# Substitutions in an antibody Fv against a histidine kinase

The surface this antibody fragment covers, on a histidine kinase from the Terrabacteria group, combines exposed strands with neighbouring helices and loops. It offers hydrophobic side chains, backbone hydrogen-bonding groups and several positive charges. All structures and binding effects described here come from computed predictions rather than measurements.

Target sequence: MKVSIEEISKEQEEEILIRCHEVDDNIHEIVNKLKSDPLIMLGYHHDIVHRIQLSDIYYFEAVDGKVFIYCKDSVYEVKQKLYELEELCKEMKYFRSSKSTVLNIAKISFIHPSISGRFEAVLDNGERIVISRQYVPVLKQMLGL

Starting binder: VH: QVQLQESGPGLVKPSETLSLTCTVSGFSNSGYYDHWVRQAPGKGLEWLGVIFYDGIKQYNTPFTSRLTISVDTSKNQFSLKLSSVTAADTAVYYCARLDRNFQFHWGQGTLVTVSS VL: EIVLTQSPDFQSVTPKEKVTITCRASQSIWKFLHWYQQKPDQSPKLLIKHTTELVSGIPSRFSGSGSGTDFTLTINSLEAEDAATYYCQQFILGFITFGQGTKLEIK

This is the structural model for those sequences.
Amino acid sequence: MKVSIEEISKEQEEEILIRCHEVDDNIHEIVNKLKSDPLIMLGYHHDIVHRIQLSDIYYFEAVDGKVFIYCKDSVYEVKQKLYELEELCKEMKYFRSSKSTVLNIAKISFIHPSISGRFEAVLDNGERIVISRQYVPVLKQMLGL
Amino acid sequence: QVQLQESGPGLVKPSETLSLTCTVSGFSNSGYYDHWVRQAPGKGLEWLGVIFYDGIKQYNTPFTSRLTISVDTSKNQFSLKLSSVTAADTAVYYCARLDRNFQFHWGQGTLVTVSS
Amino acid sequence: EIVLTQSPDFQSVTPKEKVTITCRASQSIWKFLHWYQQKPDQSPKLLIKHTTELVSGIPSRFSGSGSGTDFTLTINSLEAEDAATYYCQQFILGFITFGQGTKLEIK
């Protein structure tokens, strides 16, 4: 499939044009992804649904078979599993920091070594999150180290 | 109000050990990162190393064989020792403390001259 | 080792003008680039953290931009008190590197 980009004048409306021989399930899936409302998640607190911007999330944590979203001052339960959230957020500069945690790099203030080959991320709210030894090589590769 | 003050000899002979202490006042003893930075006359800033609140240390690569950073939590002090000094180690030495809110607190700096 | 290269090394500027200082990293450092001001016989002072975040108490005429390897410090409407040396600094994985500095003088 050939992809091309054309700059247009400000007087013209921006568009996405898909040229295909037949509208099949692949084409429908592409269109559905383009129409998705990216950057919003649904989280639960006391059975109340909250709309959460992905950019406001600090990390996801799995605890006793449940998965939680941690924001600056609030915590919500989600129905997705941690690996599903990792996949959903891979374009948003999230990474798996341990078996139980997926961390938003945009919320990190700095990272430093810790004991036993671990690292520690200090978030911009002052919270400290352990990066397990198993995941340190992934972090280093993401940072080009 | 966190304040840092460097102290130590202003003159050190070549081949000897440069030793400085940073005294921190007005700050509780919780989760911070203590740095040494130097600046040779007319030159830019050069980071030497850090000691973490948990005792982990990182040194800038050129200094790994000569540098020791230590902490005395009971006195709220941290120290620098740089062995085998030469004239190239003449600089203003700054201590600095980084807190977990990404605020650096700098000392006023102290000149150390390496001369016979 | 991450190397930071600033440009220019020196700039003589007129008050009220806009000043731009650039910093280039030898590899991507994402947002982990910070800007310092140092006046003669003073310790460094943090102006901008994480590329764009203005530190509390710093005048709004200072701003930062960029990402990855290319970063810019901008001073809108220069004041006489802004004559100083400016350093970019990276802080990633516990290691710190400074740029070589940019000296700013008033004409």

The prefixes H: and L: mark the binder's heavy and light chains, and unprefixed residues belong to the target. Numbering is sequential along each chain. Each mutant is made from, and compared with, the incumbent, meaning the best design so far.

## Mutant 1: H:p.Phe52Tyr

H:Phe52, in CDR-H2, rests against His112 and Pro113. Does tyrosine here leave predicted binding better or worse than in the starting design?

Result: Better, and this mutant becomes the incumbent. The ring keeps both partners, while H:Asp54 gains a hydrogen bond to Ser114 and L:Phe32 reaches Ile105. The hydroxyl has no evident target partner, so its benefit may be indirect.

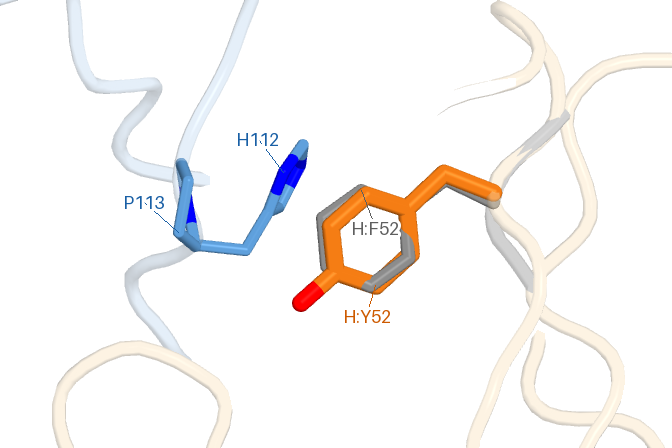
H:p.Phe52Tyr beside His112 and Pro113, with the old side chain gray, the new one orange and target residues blue. Each close-up shows one of several predicted models, with close polar atoms joined by dashes; the text goes by what most predictions agree on, which may be fewer bonds.

## Mutant 2: H:p.Ile56Val

H:Ile56, also in CDR-H2, touches Ser114 and Ile115. Can you say whether valine improves the predicted affinity?

Result: Yes, predicted affinity improves, and the substitution is kept. Valine retains both contacts and adds Pro113. H:Asp54 now meets Ile115, though L:Phe32 leaves Ile105. The shorter side chain may let the loop sit closer.

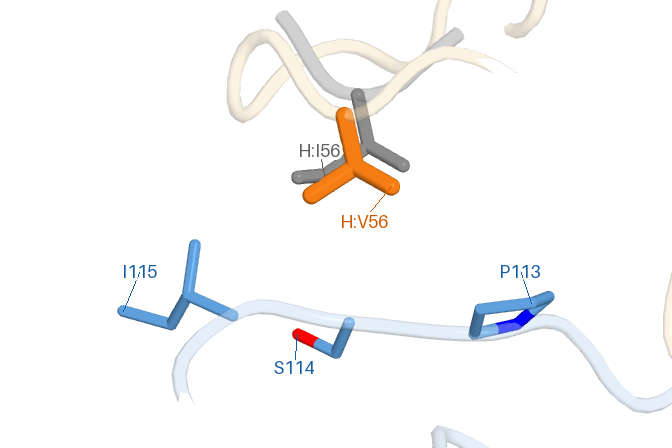
H:p.Ile56Val beside Pro113, Ser114 and Ile115.

## Mutant 3: H:p.Gln58Ile + H:p.Asn101Tyr + L:p.Lys31Ser + L:p.Phe91Ile

H:Gln58 lies against Pro113, H:Asn101 grazes Gly126, L:Lys31 hydrogen-bonds to the backbone of Ala106 and Ile108, and L:Phe91 meets Phe110. Is modelled binding lower or higher after these substitutions?

Result: Lower, so the incumbent stays. H:Ile58 keeps Pro113 and H:Tyr101 covers Asn125 and Gly126, but both new light-chain residues lose steady target contact. The missing lysine hydrogen bonds are a plausible cost, although that substitution is not isolated.

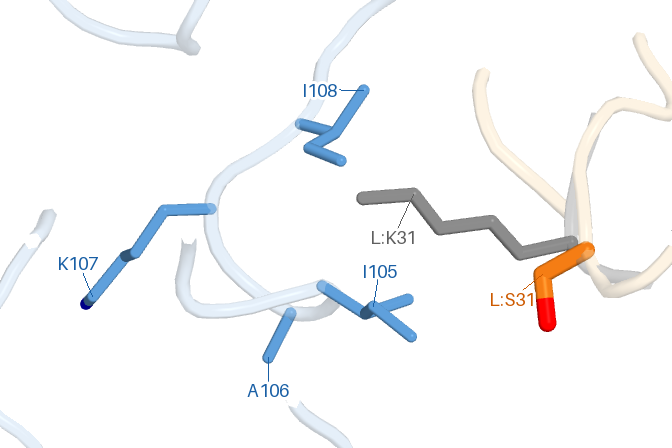
L:p.Lys31Ser beside Ile105, Ala106, Lys107 and Ile108.

## Mutant 4: H:p.Gly31Tyr + H:p.Tyr33Gly + H:p.Asp99Asn + L:p.Leu33Phe

In CDR-H1, the H:Gly31 backbone bonds to Arg128, while H:Tyr33 touches Phe110 and His112 and hydrogen-bonds to His112 and Arg128. H:Asp99 brushes Phe110, and L:Leu33 has no stable target contact. Does this mutant show enhanced predicted affinity over the incumbent?

Result: Yes, enhanced, and all four substitutions carry forward. H:Tyr31 keeps the backbone bond and lies against Arg128, while the other new residues make no lasting contact. Neighbouring H:Tyr32 now reaches Phe110 and Val122, and H:Phe102 reaches Ser109, although H:Tyr53, H:Leu98 and H:Arg100 lose contacts. Relocating the flexible glycine may reshape CDR-H1 favorably, but no single substitution can take the credit.

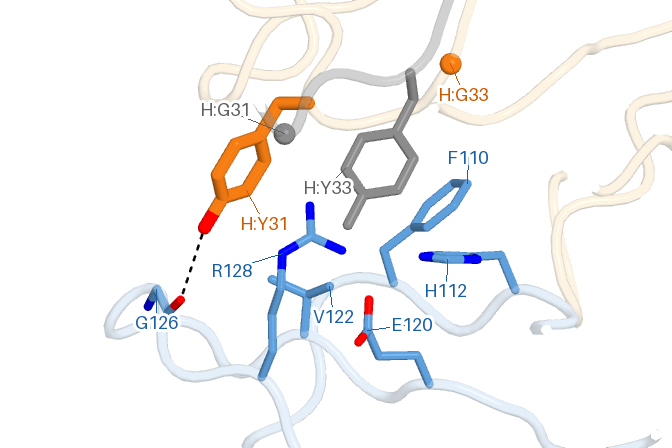
H:p.Tyr33Gly + H:p.Gly31Tyr near Phe110, His112, Val122 and Arg128.

## Mutant 5: H:p.Asn99Asp

H:Asn99, in CDR-H3, has no regular partner on the target. Does restoring aspartate leave computed binding better or worse?

Result: Neither; it looks about equal, and asparagine stays. Aspartate also makes no stable contact, suggesting that the preceding gain comes from among the other three substitutions.

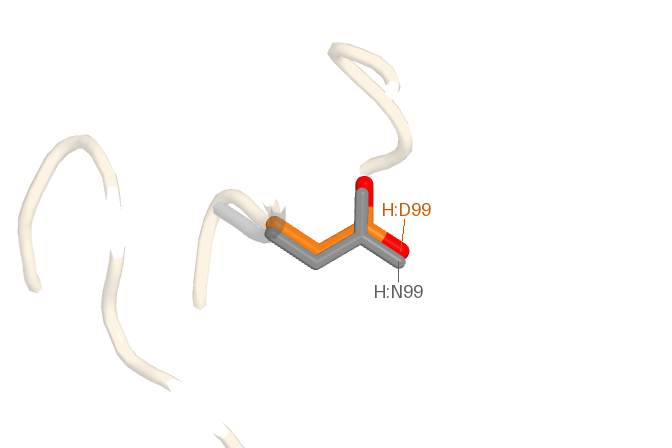
H:p.Asn99Asp, with no target residue near enough to draw.

## Mutant 6: H:p.Tyr32Met + H:p.Tyr52His + L:p.Ile92Val + L:p.Leu93Tyr

H:Tyr32 contacts Phe110 and Val122, and H:Tyr52 contacts His112 and Pro113. In CDR-L3, L:Ile92 meets Leu143 and Leu145, while L:Leu93 nestles among Ile111, Phe119, Lys140, Leu143 and Leu145. Would you expect these substitutions to improve affinity?

Result: No, predicted affinity drops sharply, and the set is discarded. H:Met32 adds His112 and Arg128, but H:His52 loses Pro113 and H:Tyr31 leaves Arg128. L:Val92 only skims Leu145, and L:Tyr93 loses Leu143. A bulkier, more polar ring may fit the leucine's hydrophobic pocket poorly, though the other substitutions could share the blame.

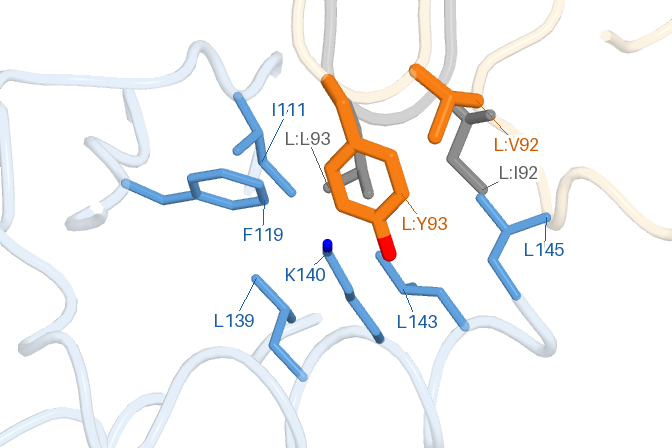
L:p.Leu93Tyr + L:p.Ile92Val among Ile111, Phe119, Lys140, Leu143 and Leu145.

## Mutant 7: H:p.Asn29Ser + H:p.Lys57Thr + L:p.Trp30Ser + L:p.Thr51Val

Of these residues, only L:Trp30 in CDR-L1 consistently touches the target, covering Lys93, Ile105, Met142 and Leu143 and bonding to the Leu143 backbone. Is predicted binding lower or higher after the substitutions?

Result: Neither; it is essentially the same, and the incumbent remains. None of the new residues engages the target. H:Tyr31 trades its Arg128 backbone bond for hydrogen bonds to His112 and Glu120. Either this compensates, or the tryptophan contributes less than its footprint suggests.

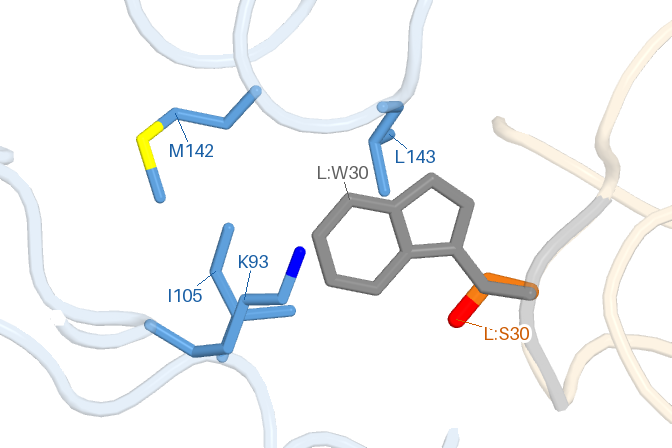
L:p.Trp30Ser beside Lys93, Ile105, Met142 and Leu143.

## Mutant 8: H:p.Tyr32Arg

H:Tyr32 sits against hydrophobic Phe110 and Val122. Does the arginine mutant show enhanced modelled affinity?

Result: No, comparable, so tyrosine stays. Arginine keeps Val122 but brings positive charge near Arg128, which H:Tyr31 releases. H:Tyr52 and H:Leu98 pick up Phe110 and H:Tyr53 bonds to Arg128, perhaps offsetting those costs.

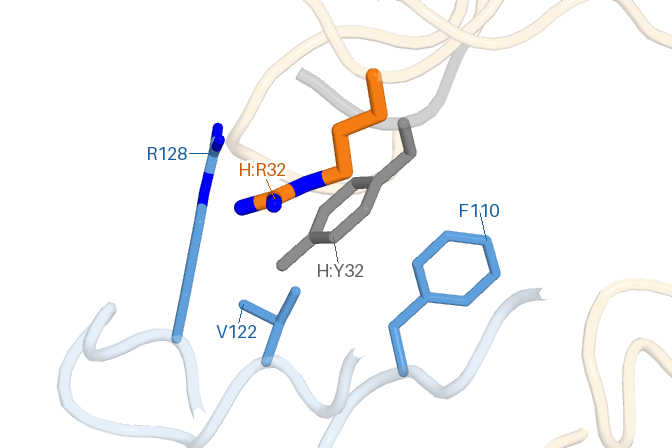
H:p.Tyr32Arg beside Phe110, Val122 and Arg128.

## Mutant 9: H:p.Tyr31Ile

H:Tyr31 leans on Arg128 and bonds to it through the backbone. Does isoleucine leave predicted binding better or worse than the incumbent's?

Result: Neither; it looks about equal, and the substitution is not kept. Isoleucine still touches Arg128 without the hydrogen bond, and H:Tyr52 gains Phe110. An aromatic ring seems unnecessary here.

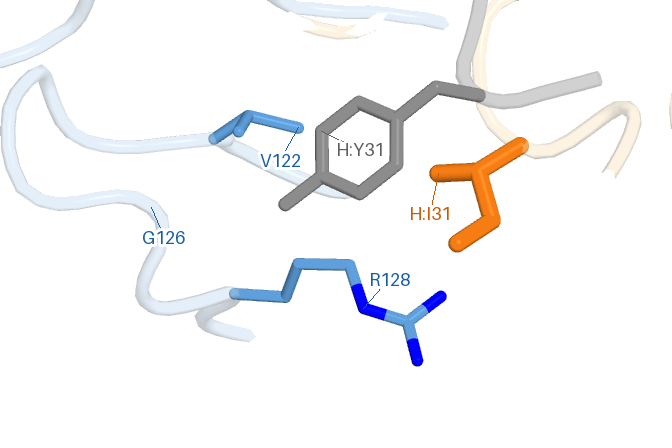
H:p.Tyr31Ile beside Val122, Gly126 and Arg128.

## Mutant 10: H:p.Phe102Tyr + L:p.Lys31Gly + L:p.Phe32Tyr + L:p.Ile92Arg

H:Phe102, in CDR-H3, covers Ser109 and Phe110. L:Lys31 bonds to the Ala106 and Ile108 backbone, L:Phe32 touches Ile108, and L:Ile92 meets Leu143 and Leu145. Can you tell whether this combination improves computed affinity?

Result: No, computed affinity drops steeply, and the incumbent stands. The mutant cannot be placed reliably on the target, so no new contacts explain the fall. Removing the lysine's bonds and putting a charge against two leucines are possible causes.

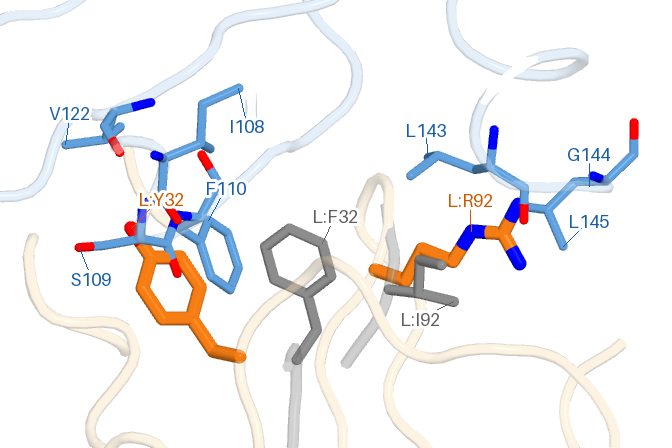
L:p.Phe32Tyr + L:p.Ile92Arg, overlaid on the incumbent's pose, near Ile108, Phe110, Leu143 and Leu145.

## Mutant 11: H:p.Asn29Gly + H:p.Tyr31Ile + H:p.Phe104Trp + L:p.Trp30Asn

H:Asn29 and H:Phe104 lack stable target contacts. H:Tyr31 engages Arg128, and L:Trp30 spans Lys93, Ile105, Met142 and Leu143. Is expected binding lower or higher after these substitutions?

Result: Much lower, and none is kept. L:Asn30 touches only Leu143, H:Ile31 lacks the backbone bond, H:Asp54 leaves Ile115, and H:Phe102 leaves Ser109. H:p.Tyr31Ile alone is tolerated, as is losing the tryptophan in mutant 7, so the contacts give no clear explanation. Altered loop shape or a combined effect may be responsible.

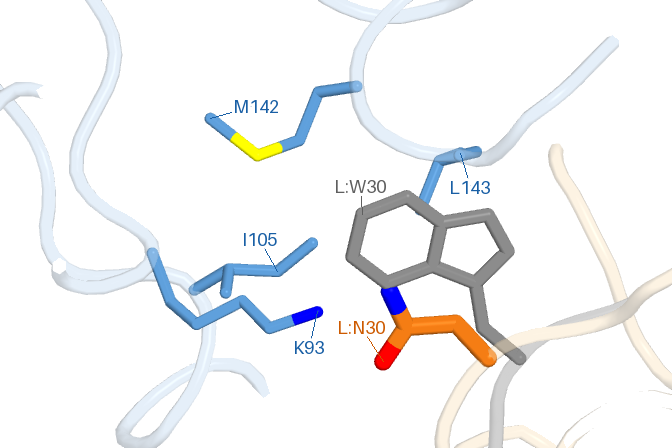
L:p.Trp30Asn beside Lys93, Ile105, Met142 and Leu143.

## Mutant 12: H:p.Tyr31Arg

H:Tyr31 meets positively charged Arg128 through packing and a backbone hydrogen bond. Does the arginine mutant show enhanced predicted affinity?

Result: No, comparable, and the incumbent holds. The backbone bond survives, while packing gives way to neighbouring like charges. Flexible side chains and surrounding water may soften the repulsion.

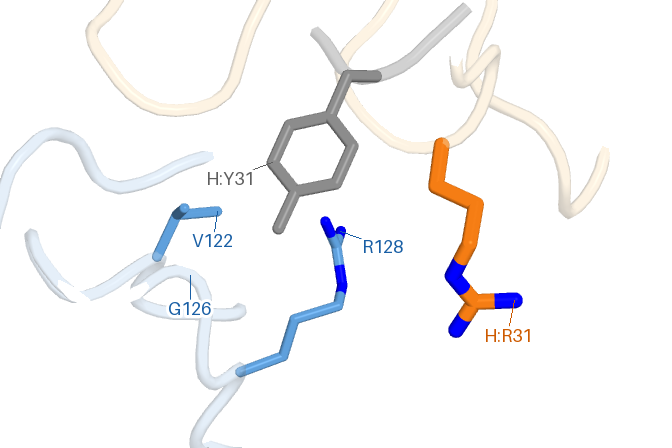
H:p.Tyr31Arg beside Val122, Gly126 and Arg128.

## Mutant 13: L:p.Phe91Asn

L:Phe91, in CDR-L3, presses against Phe110. Does asparagine leave modelled binding better or worse?

Result: Neither; it looks about equal, and phenylalanine stays. Asparagine hardly reaches Phe110, but H:Tyr32 and H:Phe102 may cover that ring well enough. This hints that losing the same contact is not the main cost in mutant 3.

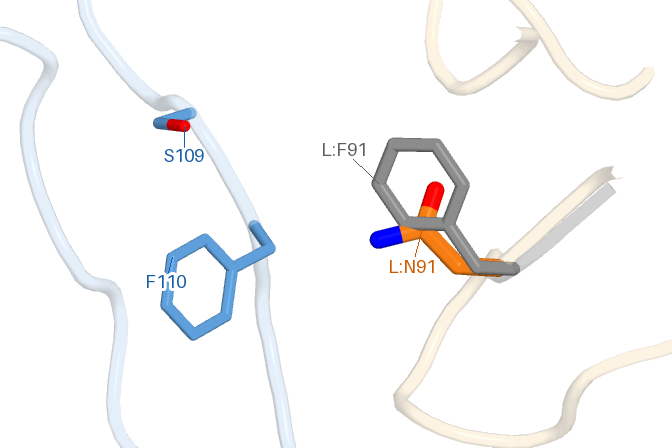
L:p.Phe91Asn beside Ser109 and Phe110.

## Mutant 14: L:p.Ser28Trp

L:Ser28, in CDR-L1, only brushes Leu143. Would you expect tryptophan to improve affinity?

Result: No, predicted affinity is steady, and serine stays. Tryptophan makes the same glancing contact, so its extra bulk probably lies outside the interface.

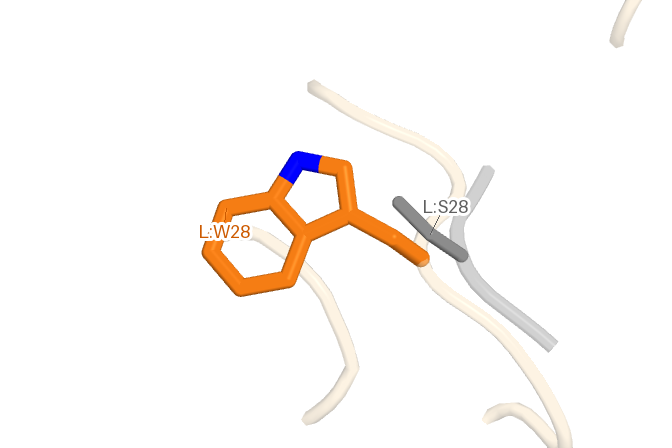
L:p.Ser28Trp, with no target residue near enough to draw.

## Mutant 15: L:p.Trp30Leu

L:Trp30 covers Lys93, Ile105, Met142 and Leu143, with a hydrogen bond to the Leu143 backbone. Is computed binding lower or higher with leucine?

Result: Neither; it is essentially the same, and the incumbent remains. Leucine keeps only the packing against Ile105 and Leu143, and L:Ile92 loses Leu145. As in mutant 7, the tryptophan's broad reach appears dispensable.

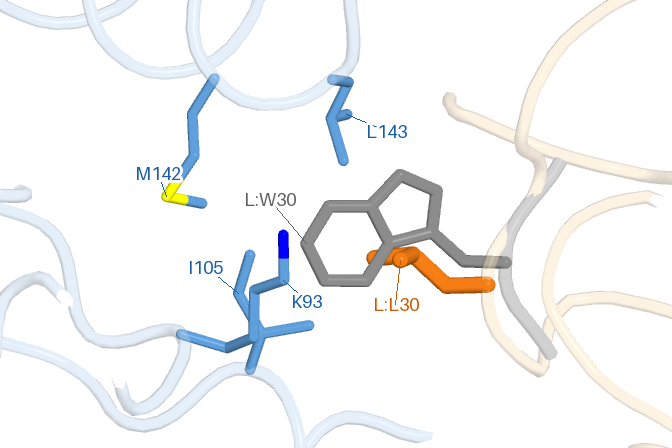
L:p.Trp30Leu beside Lys93, Ile105, Met142 and Leu143.

## Mutant 16: H:p.Tyr32Ile

H:Tyr32 bridges Phe110 and Val122. Does the isoleucine mutant show enhanced predicted affinity over the incumbent?

Result: No, comparable, so it is not adopted. Isoleucine keeps Phe110 and swaps Val122 for His112. H:Tyr53 gains Glu120 and Arg128, while H:Tyr31 and H:Phe102 lose some packing. As with arginine here, neighbours seem to compensate.

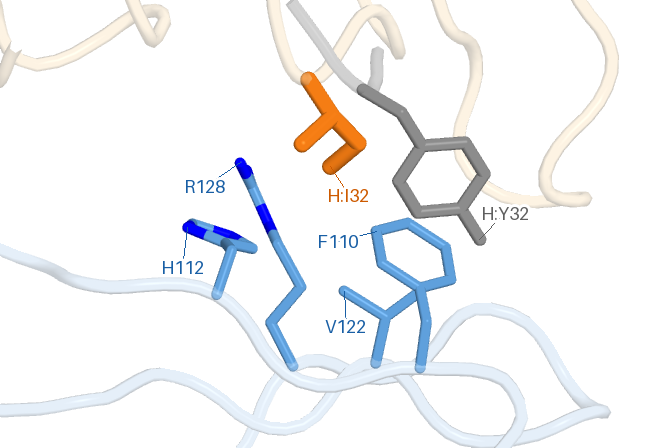
H:p.Tyr32Ile beside Phe110, His112, Val122 and Arg128.

## The resulting design

The best design is mutant 4, which carries H:p.Gly31Tyr + H:p.Tyr33Gly + H:p.Phe52Tyr + H:p.Ile56Val + H:p.Asp99Asn + L:p.Leu33Phe. It is predicted to bind far better than the starting design, with a confidently modelled interface.

Final binder: VH: QVQLQESGPGLVKPSETLSLTCTVSGFSNSYYGDHWVRQAPGKGLEWLGVIYYDGVKQYNTPFTSRLTISVDTSKNQFSLKLSSVTAADTAVYYCARLNRNFQFHWGQGTLVTVSS VL: EIVLTQSPDFQSVTPKEKVTITCRASQSIWKFFHWYQQKPDQSPKLLIKHTTELVSGIPSRFSGSGSGTDFTLTINSLEAEDAATYYCQQFILGFITFGQGTKLEIK

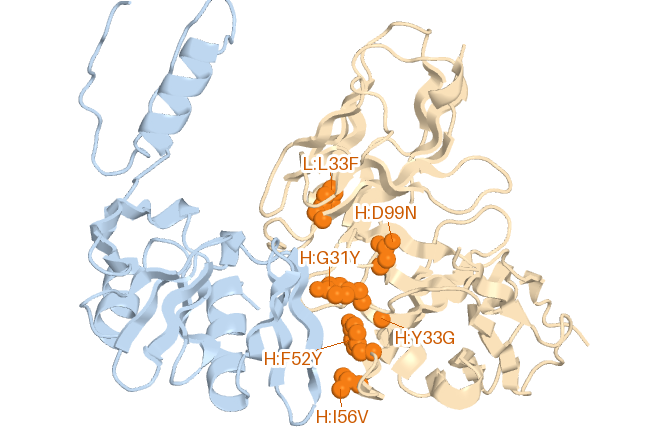
The final complex, with the target pale blue, the binder pale orange and side chains that differ from the start as orange spheres.

## What this target wants from a binder

Along His112 to Ile115, the predictions favor H:Tyr52 and the compact H:Val56, each an improvement as a single substitution, with H:Asp54 bonding to Ser114. Near Phe110, Val122 and Arg128, they favor the CDR-H1 containing H:Gly33, though that glycine is never tested alone. H:Tyr31 and H:Tyr32 each tolerate isoleucine or arginine, and aromatic H:Phe102 helps cover Phe110.

In the light chain, the favored designs keep aliphatic L:Ile92 and L:Leu93 against the hydrophobic patch around Phe119, Leu143 and Leu145. They also hydrogen-bond to the target's backbone through L:Lys31, L:His50 and L:Gly94. The predictions argue against shortening L:Lys31 or putting charge or polar bulk into the aliphatic pair, although this evidence comes entirely from combined substitutions.

L:Trp30 and L:Phe91 can each shrink with little predicted effect, and enlarging L:Ser28 brings no gain. Side-chain size and breadth of contact are, on their own, poor guides to predicted binding on this surface.